Client: My target is a DUF5615 family PIN-like protein from Bacteroidota: MPILFDQNISYRVLNLISTEFPDATHVRLIGLTDFNDYQIFMHARREDFEAIVTLDEDFSLLQLEHKAPPKIIWLRTGNCSTAILAQILLDNADLIRQFLNDETFDCLEIFK

My starting design is a 73-residue minibinder: MMLIIFKGKGVKVVIDDGDNLIVYIYFNGEKYTLEEFLEYIKKNKGLKFKKEKIKDYKKIYKFLKKILKKLLK

The two are predicted to dock like this:
Amino acid sequence: MPILFDQNISYRVLNLISTEFPDATHVRLIGLTDFNDYQIFMHARREDFEAIVTLDEDFSLLQLEHKAPPKIIWLRTGNCSTAILAQILLDNADLIRQFLNDETFDCLEIFK
Amino acid sequence: MMLIIFKGKGVKVVIDDGDNLIVYIYFNGEKYTLEEFLEYIKKNKGLKFKKEKIKDYKKIYKFLKKILKKLLK
């Protein structure tokens, strides 16, 4: 399963990153907009999503408590445009793909 | 300027690609530079890795992933 974007990231990011992440989806697109973070985390595990992409700490804390899967990609960029978030993801696409396939690391934090 | 952190399996790696590329590895409750970490695993685990001249944080990750794969087997 692909990576899953949290509600606090615009679903418009998907079109901007599709060249590198064509299988990515968003909580809005799969009917999870009314789910809390715990429910999203467990859904991602149940449906074999590789990772959740988020702007806040909550999913990393859920992962510490409940373990991977899913992996967490925590964008610690502050409030920035969807275009800037997309560019960060595109610039690090190879790194992210290696992280997703890695047997050691479960959480990736990216600061701008 | 880029700061990237990888965490998992009791290991935390901080890659700070500012004016200079700085790498820290947190392992078994201790903080190591890359050079210190390579010396530690040589002395304590019998694993030798050649220090590479790496200026790209993405290549640092690839190098460390190779090391950690052998260390944590």
């Amino acid at each position: 399963m692909p990576i899953l974007f949290d509600q606090n990231i615009s679903y418009r990011v998907l079109n901007l990153i599709s060249t590198e992440f064509p299988d990515a989806t968003h909580v809005r697109l799969i009917g999870l907009t009314d789910f809390n973070d715990y429910q999203i985390f467990m859904h991602a595990r149940r449906e074999d999503f590789e990772a959740i992409v988020t702007l806040d700490e909550d999913f990393s804390l859920l992962q510490l408590e409940h373990k991977a899967p899913p992996k967490i990609i925590w964008l610690r960029t502050g409030n920035c445009s969807t275009a800037i978030l997309a560019q960060i993801l595109l610039d690090n696409a190879d790194l992210i793909r290696q992280f997703l396939n890695d047997e050691t690391f479960d959480c990736l934090e990216i600061f701008k | 300027m880029m700061l990237i952190i990888f965490k998992g399996k009791g290991v935390k790696v901080v890659i700070d690609d500012g004016d200079n590329l700085i790498v820290y590895i947190y392992f078994n409750g201790e903080k190591y530079t890359l050079e210190e970490f390579l010396e530690y695993i040589k002395k304590n685990k019998g694993l030798k890795f050649k220090k590479e001249k790496i200026k790209d944080y993405k290549k640092i990750y690839k190098f460390l992933k190779k090391i950690l794969k052998k260390l944590l087997k």

Where do they meet?

Consultant: The binder's first strand pairs with the target's strand from Asp106 to Phe111. Its second helix lies against the target's helical Leu95 and Gln98 and the loop bearing Phe105. Residues numbered above 73 are the target's, and all substitutions are in the binder. Every structure and binding outcome here comes from prediction, not measurement.

Client: Gly8, in the first strand, only grazes the target's Thr104, Phe105 and Asp106. How does p.Gly8Ile look for binding?

Consultant: Poor; predicted binding deteriorates sharply, and the variant has no reliable placement on the target. A rigid, β-branched side chain may fit badly here. The starting design remains the current lead.

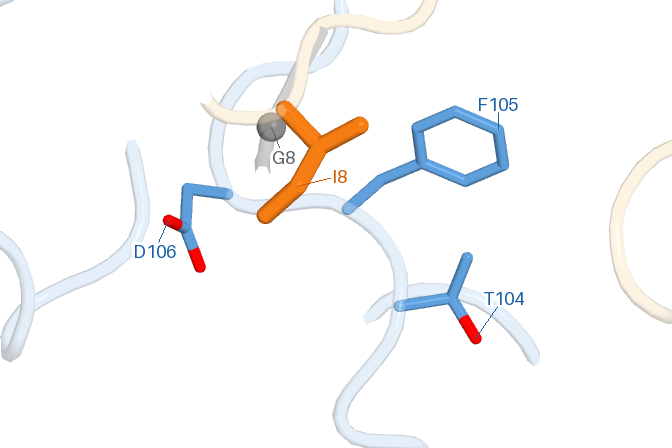
The p.Gly8Ile substitution beside Thr104, Phe105 and Asp106, with the old side chain gray, the new one orange and target residues blue. Throughout, dashed lines are the polar contacts of just the one model drawn; the description keeps to bonds found in a majority of the models.

Client: Lys48, in the second helix, makes no lasting target contact. What verdict would you give p.Lys48Asn?

Consultant: Neutral; predicted binding is flat. Asparagine stays clear of the target too, so the lost charge probably matters little. The current lead stands.

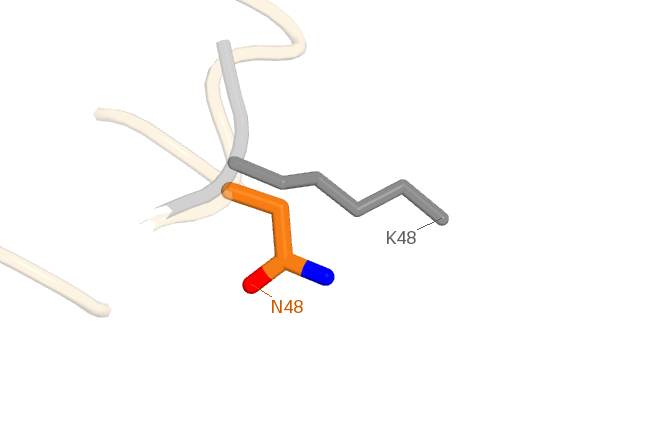
The p.Lys48Asn substitution, with no target residue near enough to draw.

Client: Val13, in the second strand, rests on the target's Phe105. Should p.Val13Met be avoided?

Consultant: Not necessarily; it's predicted to be neutral, and isn't kept. Methionine also meets Phe105, apparently supplying an equivalent nonpolar surface.

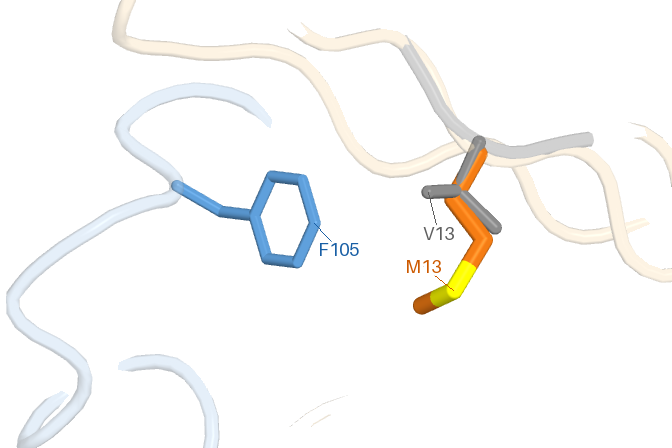
The p.Val13Met substitution beside the target's Phe105.

Client: Leu47 sits in a loop with no stable target contact. If I introduce p.Leu47Lys, does binding go down?

Consultant: No, it's predicted to go up, and this variant becomes the current lead. Lys47 doesn't engage the target either, but contacts change elsewhere. The binder's Phe63 now meets Gln98 and Phe99, and Met2 meets Asn92, while Tyr57 loses its hydrogen bond to Asn92. The benefit seems indirect, perhaps through reseating the second helix.

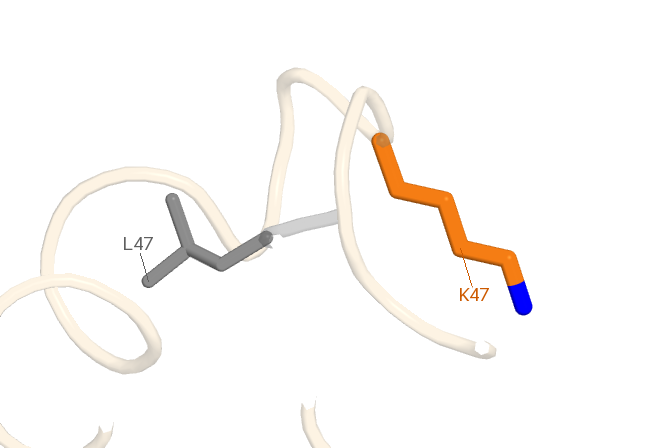
The p.Leu47Lys substitution, with the old binder overlaid on the new pose and no target residue within drawing range.

Client: Ile67, in that helix, lies against the target's Leu95 and Gln98. Might p.Ile67Trp make this a weaker binder?

Consultant: Yes, a much weaker one in the prediction, so it's dropped. Tryptophan finds no settled contact, and Phe63 comes off Gln98 and Phe99. The large ring probably can't fit between the helices.

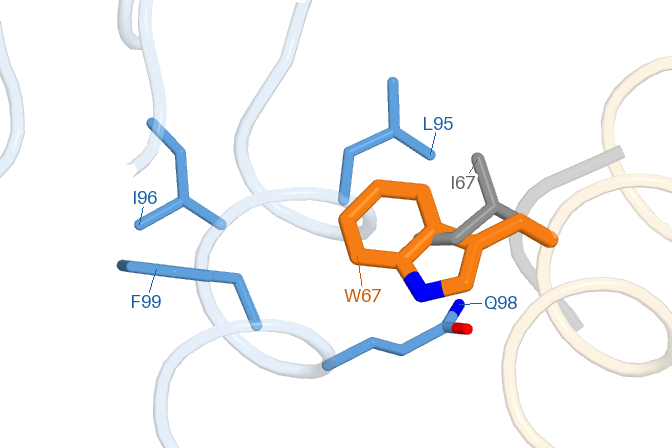
The p.Ile67Trp substitution with the target's Leu95, Ile96, Gln98 and Phe99.

Client: Phe63, a helical turn away, nestles against the target's Gln98, Phe99, Asp102 and Phe105. Which better describes p.Phe63Asp: stronger than the current lead, or weaker?

Consultant: Far weaker, as modelled, and we leave it. Aspartate hydrogen-bonds to Thr104, but abandons both target phenylalanines and puts negative charge near Asp102. Those polar bonds apparently can't replace the ring's packing.

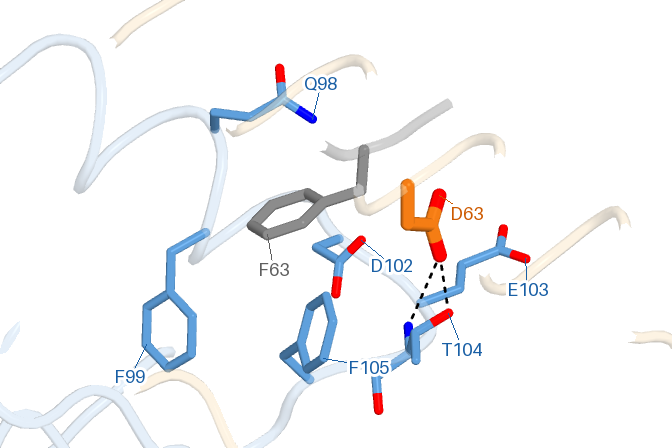
The p.Phe63Asp substitution amid the target's Gln98, Phe99, Asp102, Glu103, Thr104 and Phe105.

Client: At the same Phe63, against Phe99 and Phe105, how does p.Phe63Met look?

Consultant: Poor; computed binding falls steeply, so phenylalanine stays. Methionine holds no consistent contact, and Ile67 leaves the target's Leu95. Being hydrophobic seems insufficient here.

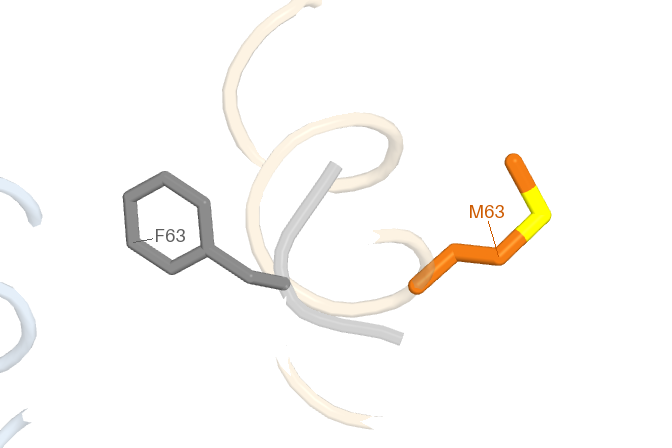
The p.Phe63Met substitution, with the old binder overlaid on the new pose and no target residue close enough to show.

Client: Lys7 makes backbone hydrogen bonds with the target's Asp106 and Cys107, and a salt bridge with Glu109. Your verdict on p.Lys7Arg?

Consultant: Neutral; expected binding is level, leaving the current lead unchanged. Arginine preserves those bonds and the bridge, so either positive side chain seems to serve.

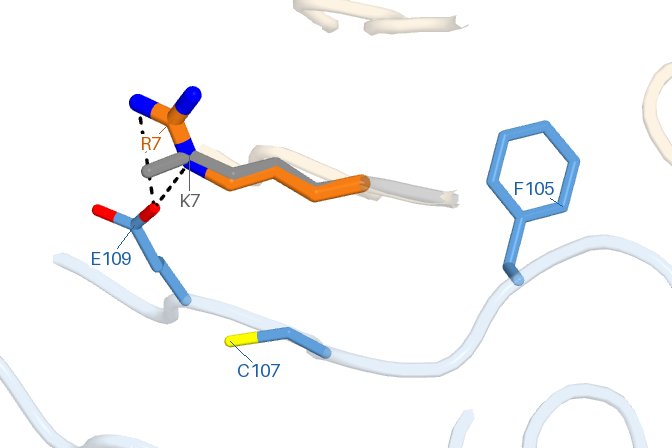
The p.Lys7Arg substitution with the target's Phe105, Cys107 and Glu109.

Client: Met2, at the start of the first strand, touches the target's Asn92 and Ile110. Should p.Met2Ser be avoided?

Consultant: Not necessarily; the prediction is neutral, though we keep methionine. Serine gives up both contacts, suggesting they contribute little.

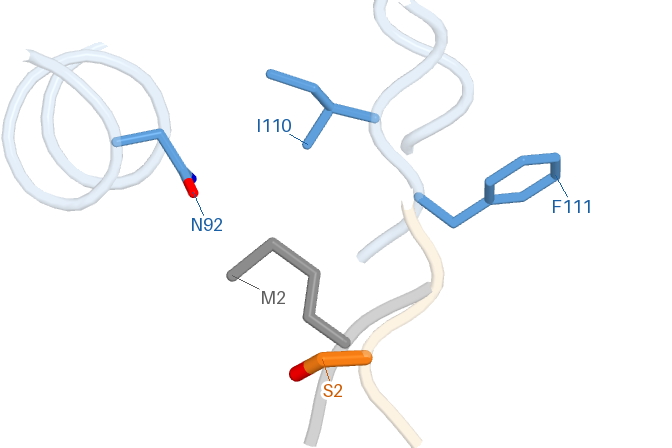
The p.Met2Ser substitution near the target's Asn92, Ile110 and Phe111.

Client: Ile5 pairs with the target's Glu109 and leans on Phe111, Lys7 bridges to Glu109, and Phe63 meets Phe99 and Phe105. If I combine p.Ile5Arg, p.Lys7Leu and p.Phe63Tyr, does binding go down?

Consultant: Yes, it's predicted to drop heavily, and none is kept. The binder shifts position. Arg5 takes over the Glu109 salt bridge but approaches the target's positive Arg76, Leu7 rests on Cys107 and Glu109, and Tyr63 disengages. Repulsion and lost packing are both plausible, but this variant can't apportion blame.

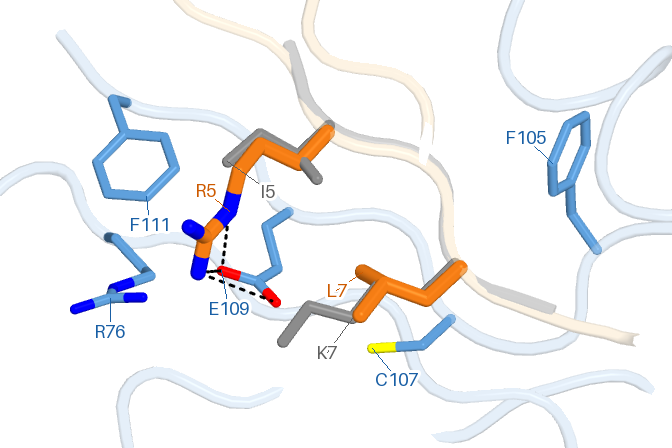
The p.Ile5Arg and p.Lys7Leu substitutions with the target's Arg76, Phe105, Cys107, Glu109 and Phe111.

Client: Returning to Val13 on the target's Phe105, I wonder whether p.Val13Leu makes a weaker binder.

Consultant: Not weaker, just equivalent in the prediction, so valine stays. Like methionine, leucine retains the Phe105 contact, which appears to accept several nonpolar shapes.

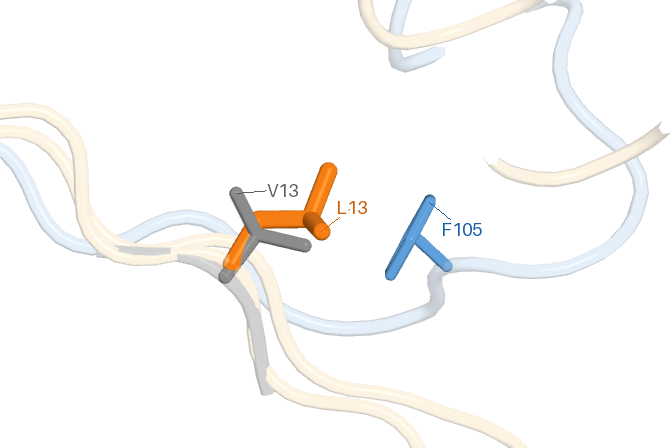
The p.Val13Leu substitution beside the target's Phe105.

Client: In the current lead, the loop residue Lys9 forms a salt bridge with the target's Asp106. Is p.Lys9His stronger or weaker?

Consultant: Weaker, by prediction, and it's set aside. Histidine instead lies on Thr104 and hydrogen-bonds to its backbone. Losing the charge may hurt, but that bridge also disappears in the neutral p.Lys7Arg and p.Met2Ser variants, so it can't be the whole explanation.

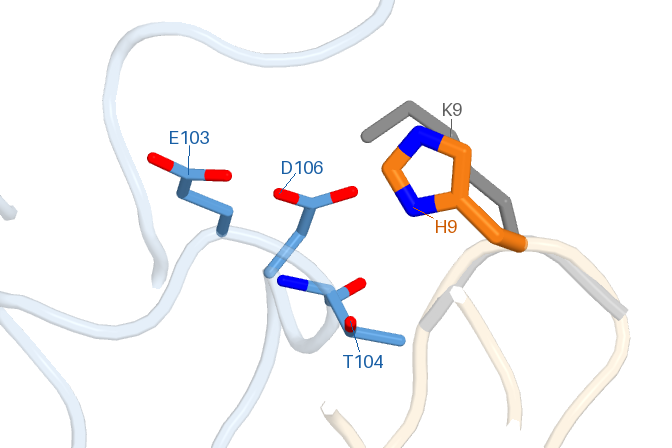
The p.Lys9His substitution with the target's Glu103, Thr104 and Asp106.

Client: Given Phe63's place against Gln98, Phe99, Asp102 and Phe105, how does p.Phe63Tyr look alone?

Consultant: Poor; modelled binding deteriorates, though less than with the triple substitution, and the current lead holds. Tyrosine doesn't maintain those contacts, and Ile67 loses Leu95. There may be no comfortable place for the added hydroxyl.

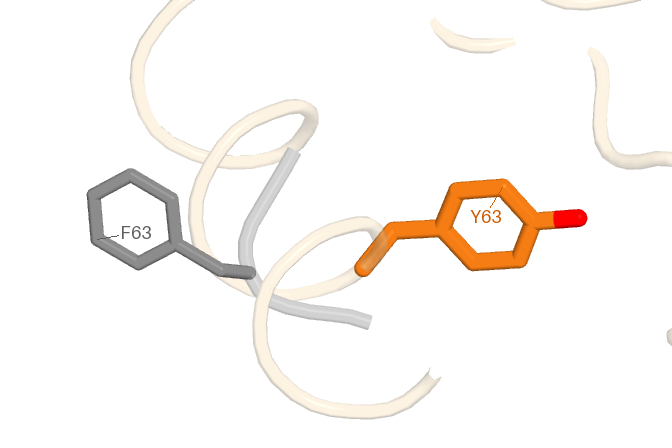
The p.Phe63Tyr substitution, with the old binder overlaid on the new pose and no target residue near enough to draw.

Client: And your verdict on p.Phe63Leu, replacing that same ring against the target's phenylalanines?

Consultant: Unfavourable; predicted binding goes down a long way, so it's discarded. Leucine fails to stay in contact, and Ile67 again leaves Leu95. Together, these variants suggest that a flat, wholly nonpolar ring here seats the helix.

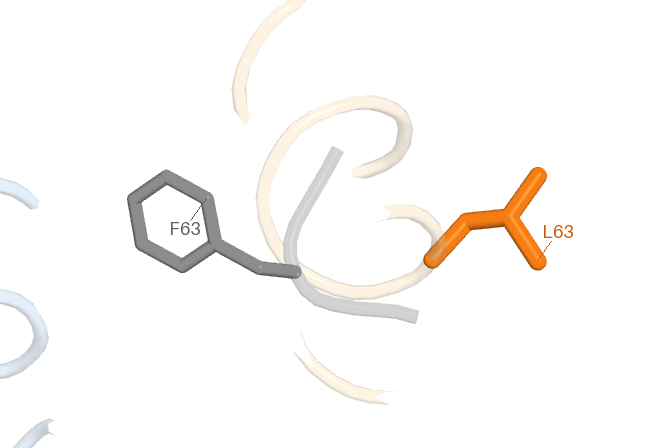
The p.Phe63Leu substitution, with the old binder overlaid on the new pose and no target residue within drawing range.

Client: Phe6, in the first strand, contacts the target's Leu95, Phe99, Phe105 and Leu108. Should p.Phe6Met be avoided?

Consultant: Yes, predicted binding drops markedly, so we retain Phe6. Methionine keeps Phe105 and Leu108 but loses Leu95 and Phe99, and the binder moves, with Phe63 leaving Gln98 and Phe99. A slimmer chain probably underfills this hydrophobic patch.

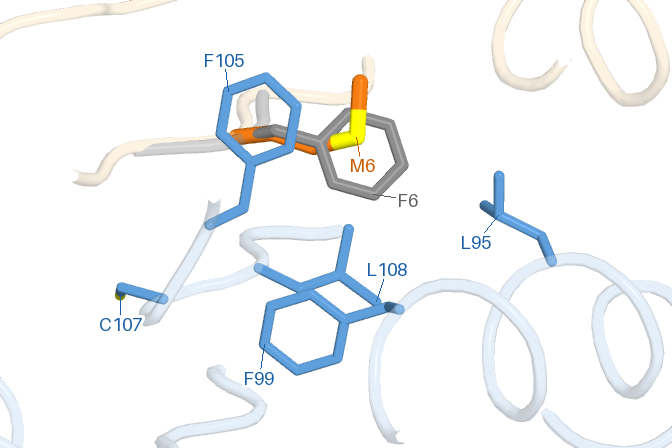
The p.Phe6Met substitution with the target's Leu95, Phe99, Phe105, Cys107 and Leu108.

Client: Gly8 just brushes the target's Thr104, Phe105 and Asp106. If I introduce p.Gly8Lys, does binding go down?

Consultant: No, it's predicted to hold steady, and isn't adopted. Lysine lies along Phe105 and Asp106 and hydrogen-bonds to Glu103's backbone, while Lys9 loses its salt bridge. So there is room for a side chain. Isoleucine's branching may be its problem, although that variant has a different parent.

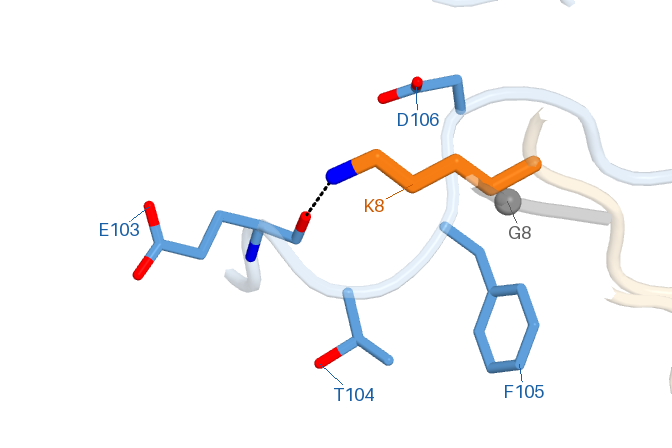
The p.Gly8Lys substitution with the target's Glu103, Thr104, Phe105 and Asp106.

Client: Met2 touches the target's Asn92 and Ile110. Its strand neighbour Ile4 skims Asn92, Leu95, Leu108 and Glu109, and the helical Lys70 rests on Asp94 and Gln98. Would p.Met2Leu, p.Ile4Leu and p.Lys70Glu together make a weaker binder?

Consultant: Not weaker; stronger, in fact, as predicted, and all three enter the current lead. Leu2 makes only glancing contact, while Leu4 settles against Leu95, Leu108 and Ile110. Glu70 meets Leu95 and Asp94, despite sharing the latter's charge. Leu4's fuller hydrophobic packing is a plausible cause, but no variant isolates it.

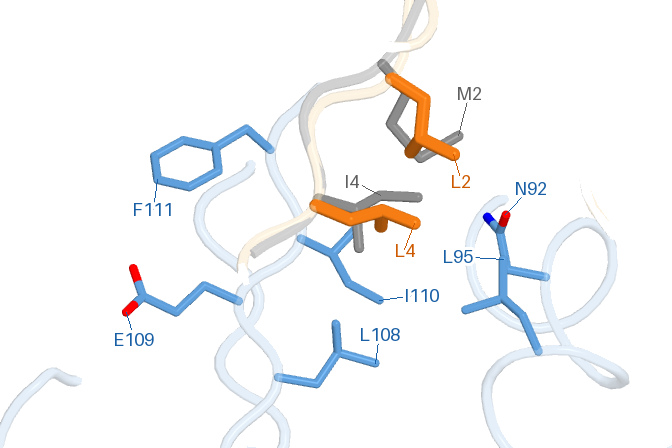
The p.Ile4Leu and p.Met2Leu substitutions with the target's Asn92, Leu95, Leu108, Glu109, Ile110 and Phe111.

Client: Now Leu2 grazes the target's Asn92, Ile110 and Phe111, Ile5 lies on Glu109 and Phe111, and the helical Ile60 skims Thr104 and Phe105. Is a variant with p.Leu2Arg, p.Ile5Thr and p.Ile60Leu stronger or weaker?

Consultant: Much weaker in the model, so none carries forward. Arg2 hydrogen-bonds to Asn92, Leu60 meets Phe105, and Thr5 adds a hydrogen bond to Glu109 but loses Phe111. Leu4 also comes off Leu95 and Leu108. Lost nonpolar packing may outweigh the new bonds, though no single substitution can be blamed.

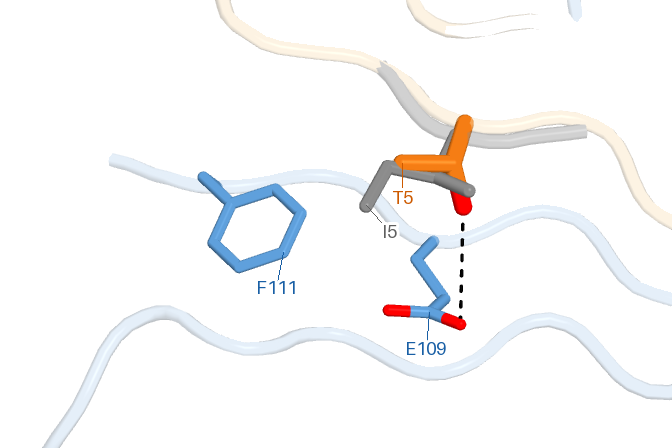
The p.Ile5Thr substitution with the target's Glu109 and Phe111.

Client: Leu3 pairs backbone to backbone with the target's Phe111 and rests against it. How does p.Leu3Lys look?

Consultant: Unremarkable, with predicted binding unchanged, so leucine stays. Lysine keeps both interactions, its long carbon stem presumably standing in for leucine.

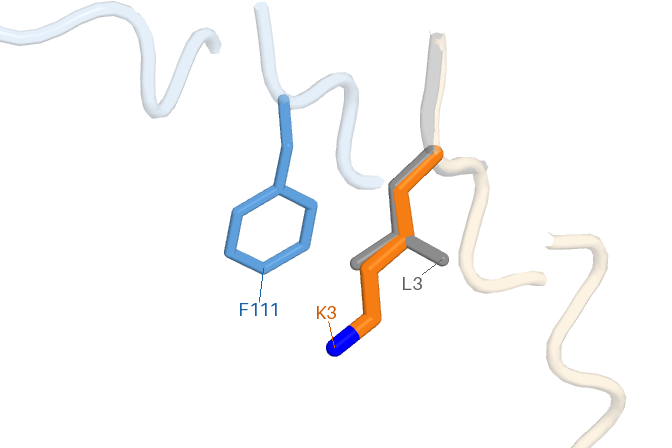
The p.Leu3Lys substitution beside the target's Phe111.

Client: Which design is best overall, and what does this target want?

Consultant: The best carries p.Met2Leu, p.Ile4Leu, p.Leu47Lys and p.Lys70Glu. Its interface is confidently modelled, and it's predicted to bind better than the starting design.

Its sequence is: MLLLIFKGKGVKVVIDDGDNLIVYIYFNGEKYTLEEFLEYIKKNKGKKFKKEKIKDYKKIYKFLKKILKELLK

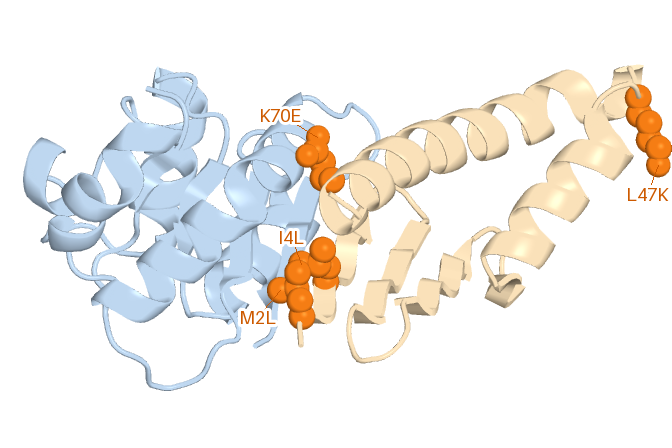
The whole final complex, with the target pale blue, the binder pale orange and side chains differing from the start as orange spheres.

Consultant: The predictions favor a strand whose positions 3, 5 and 7 pair with the target's backbone from Asp106 to Phe111, with nonpolar side chains covering the patch alongside. Phenylalanine is preferred at binder positions 6 and 63, both against the target's Phe99 and Phe105. Ile67 suits Leu95, and Leu4 fits Leu95, Leu108 and Ile110, though its separate contribution is unknown.

Around that core, they support lysine or arginine at position 7 facing Glu109, lysine over histidine at 9, and the indirectly helpful Lys47. Positions 2, 3, 13 and 48 tolerate the single substitutions tried. They argue against isoleucine at 8, tryptophan at 67, and trading either central phenylalanine for something smaller or more polar, even when that brings new hydrogen bonds.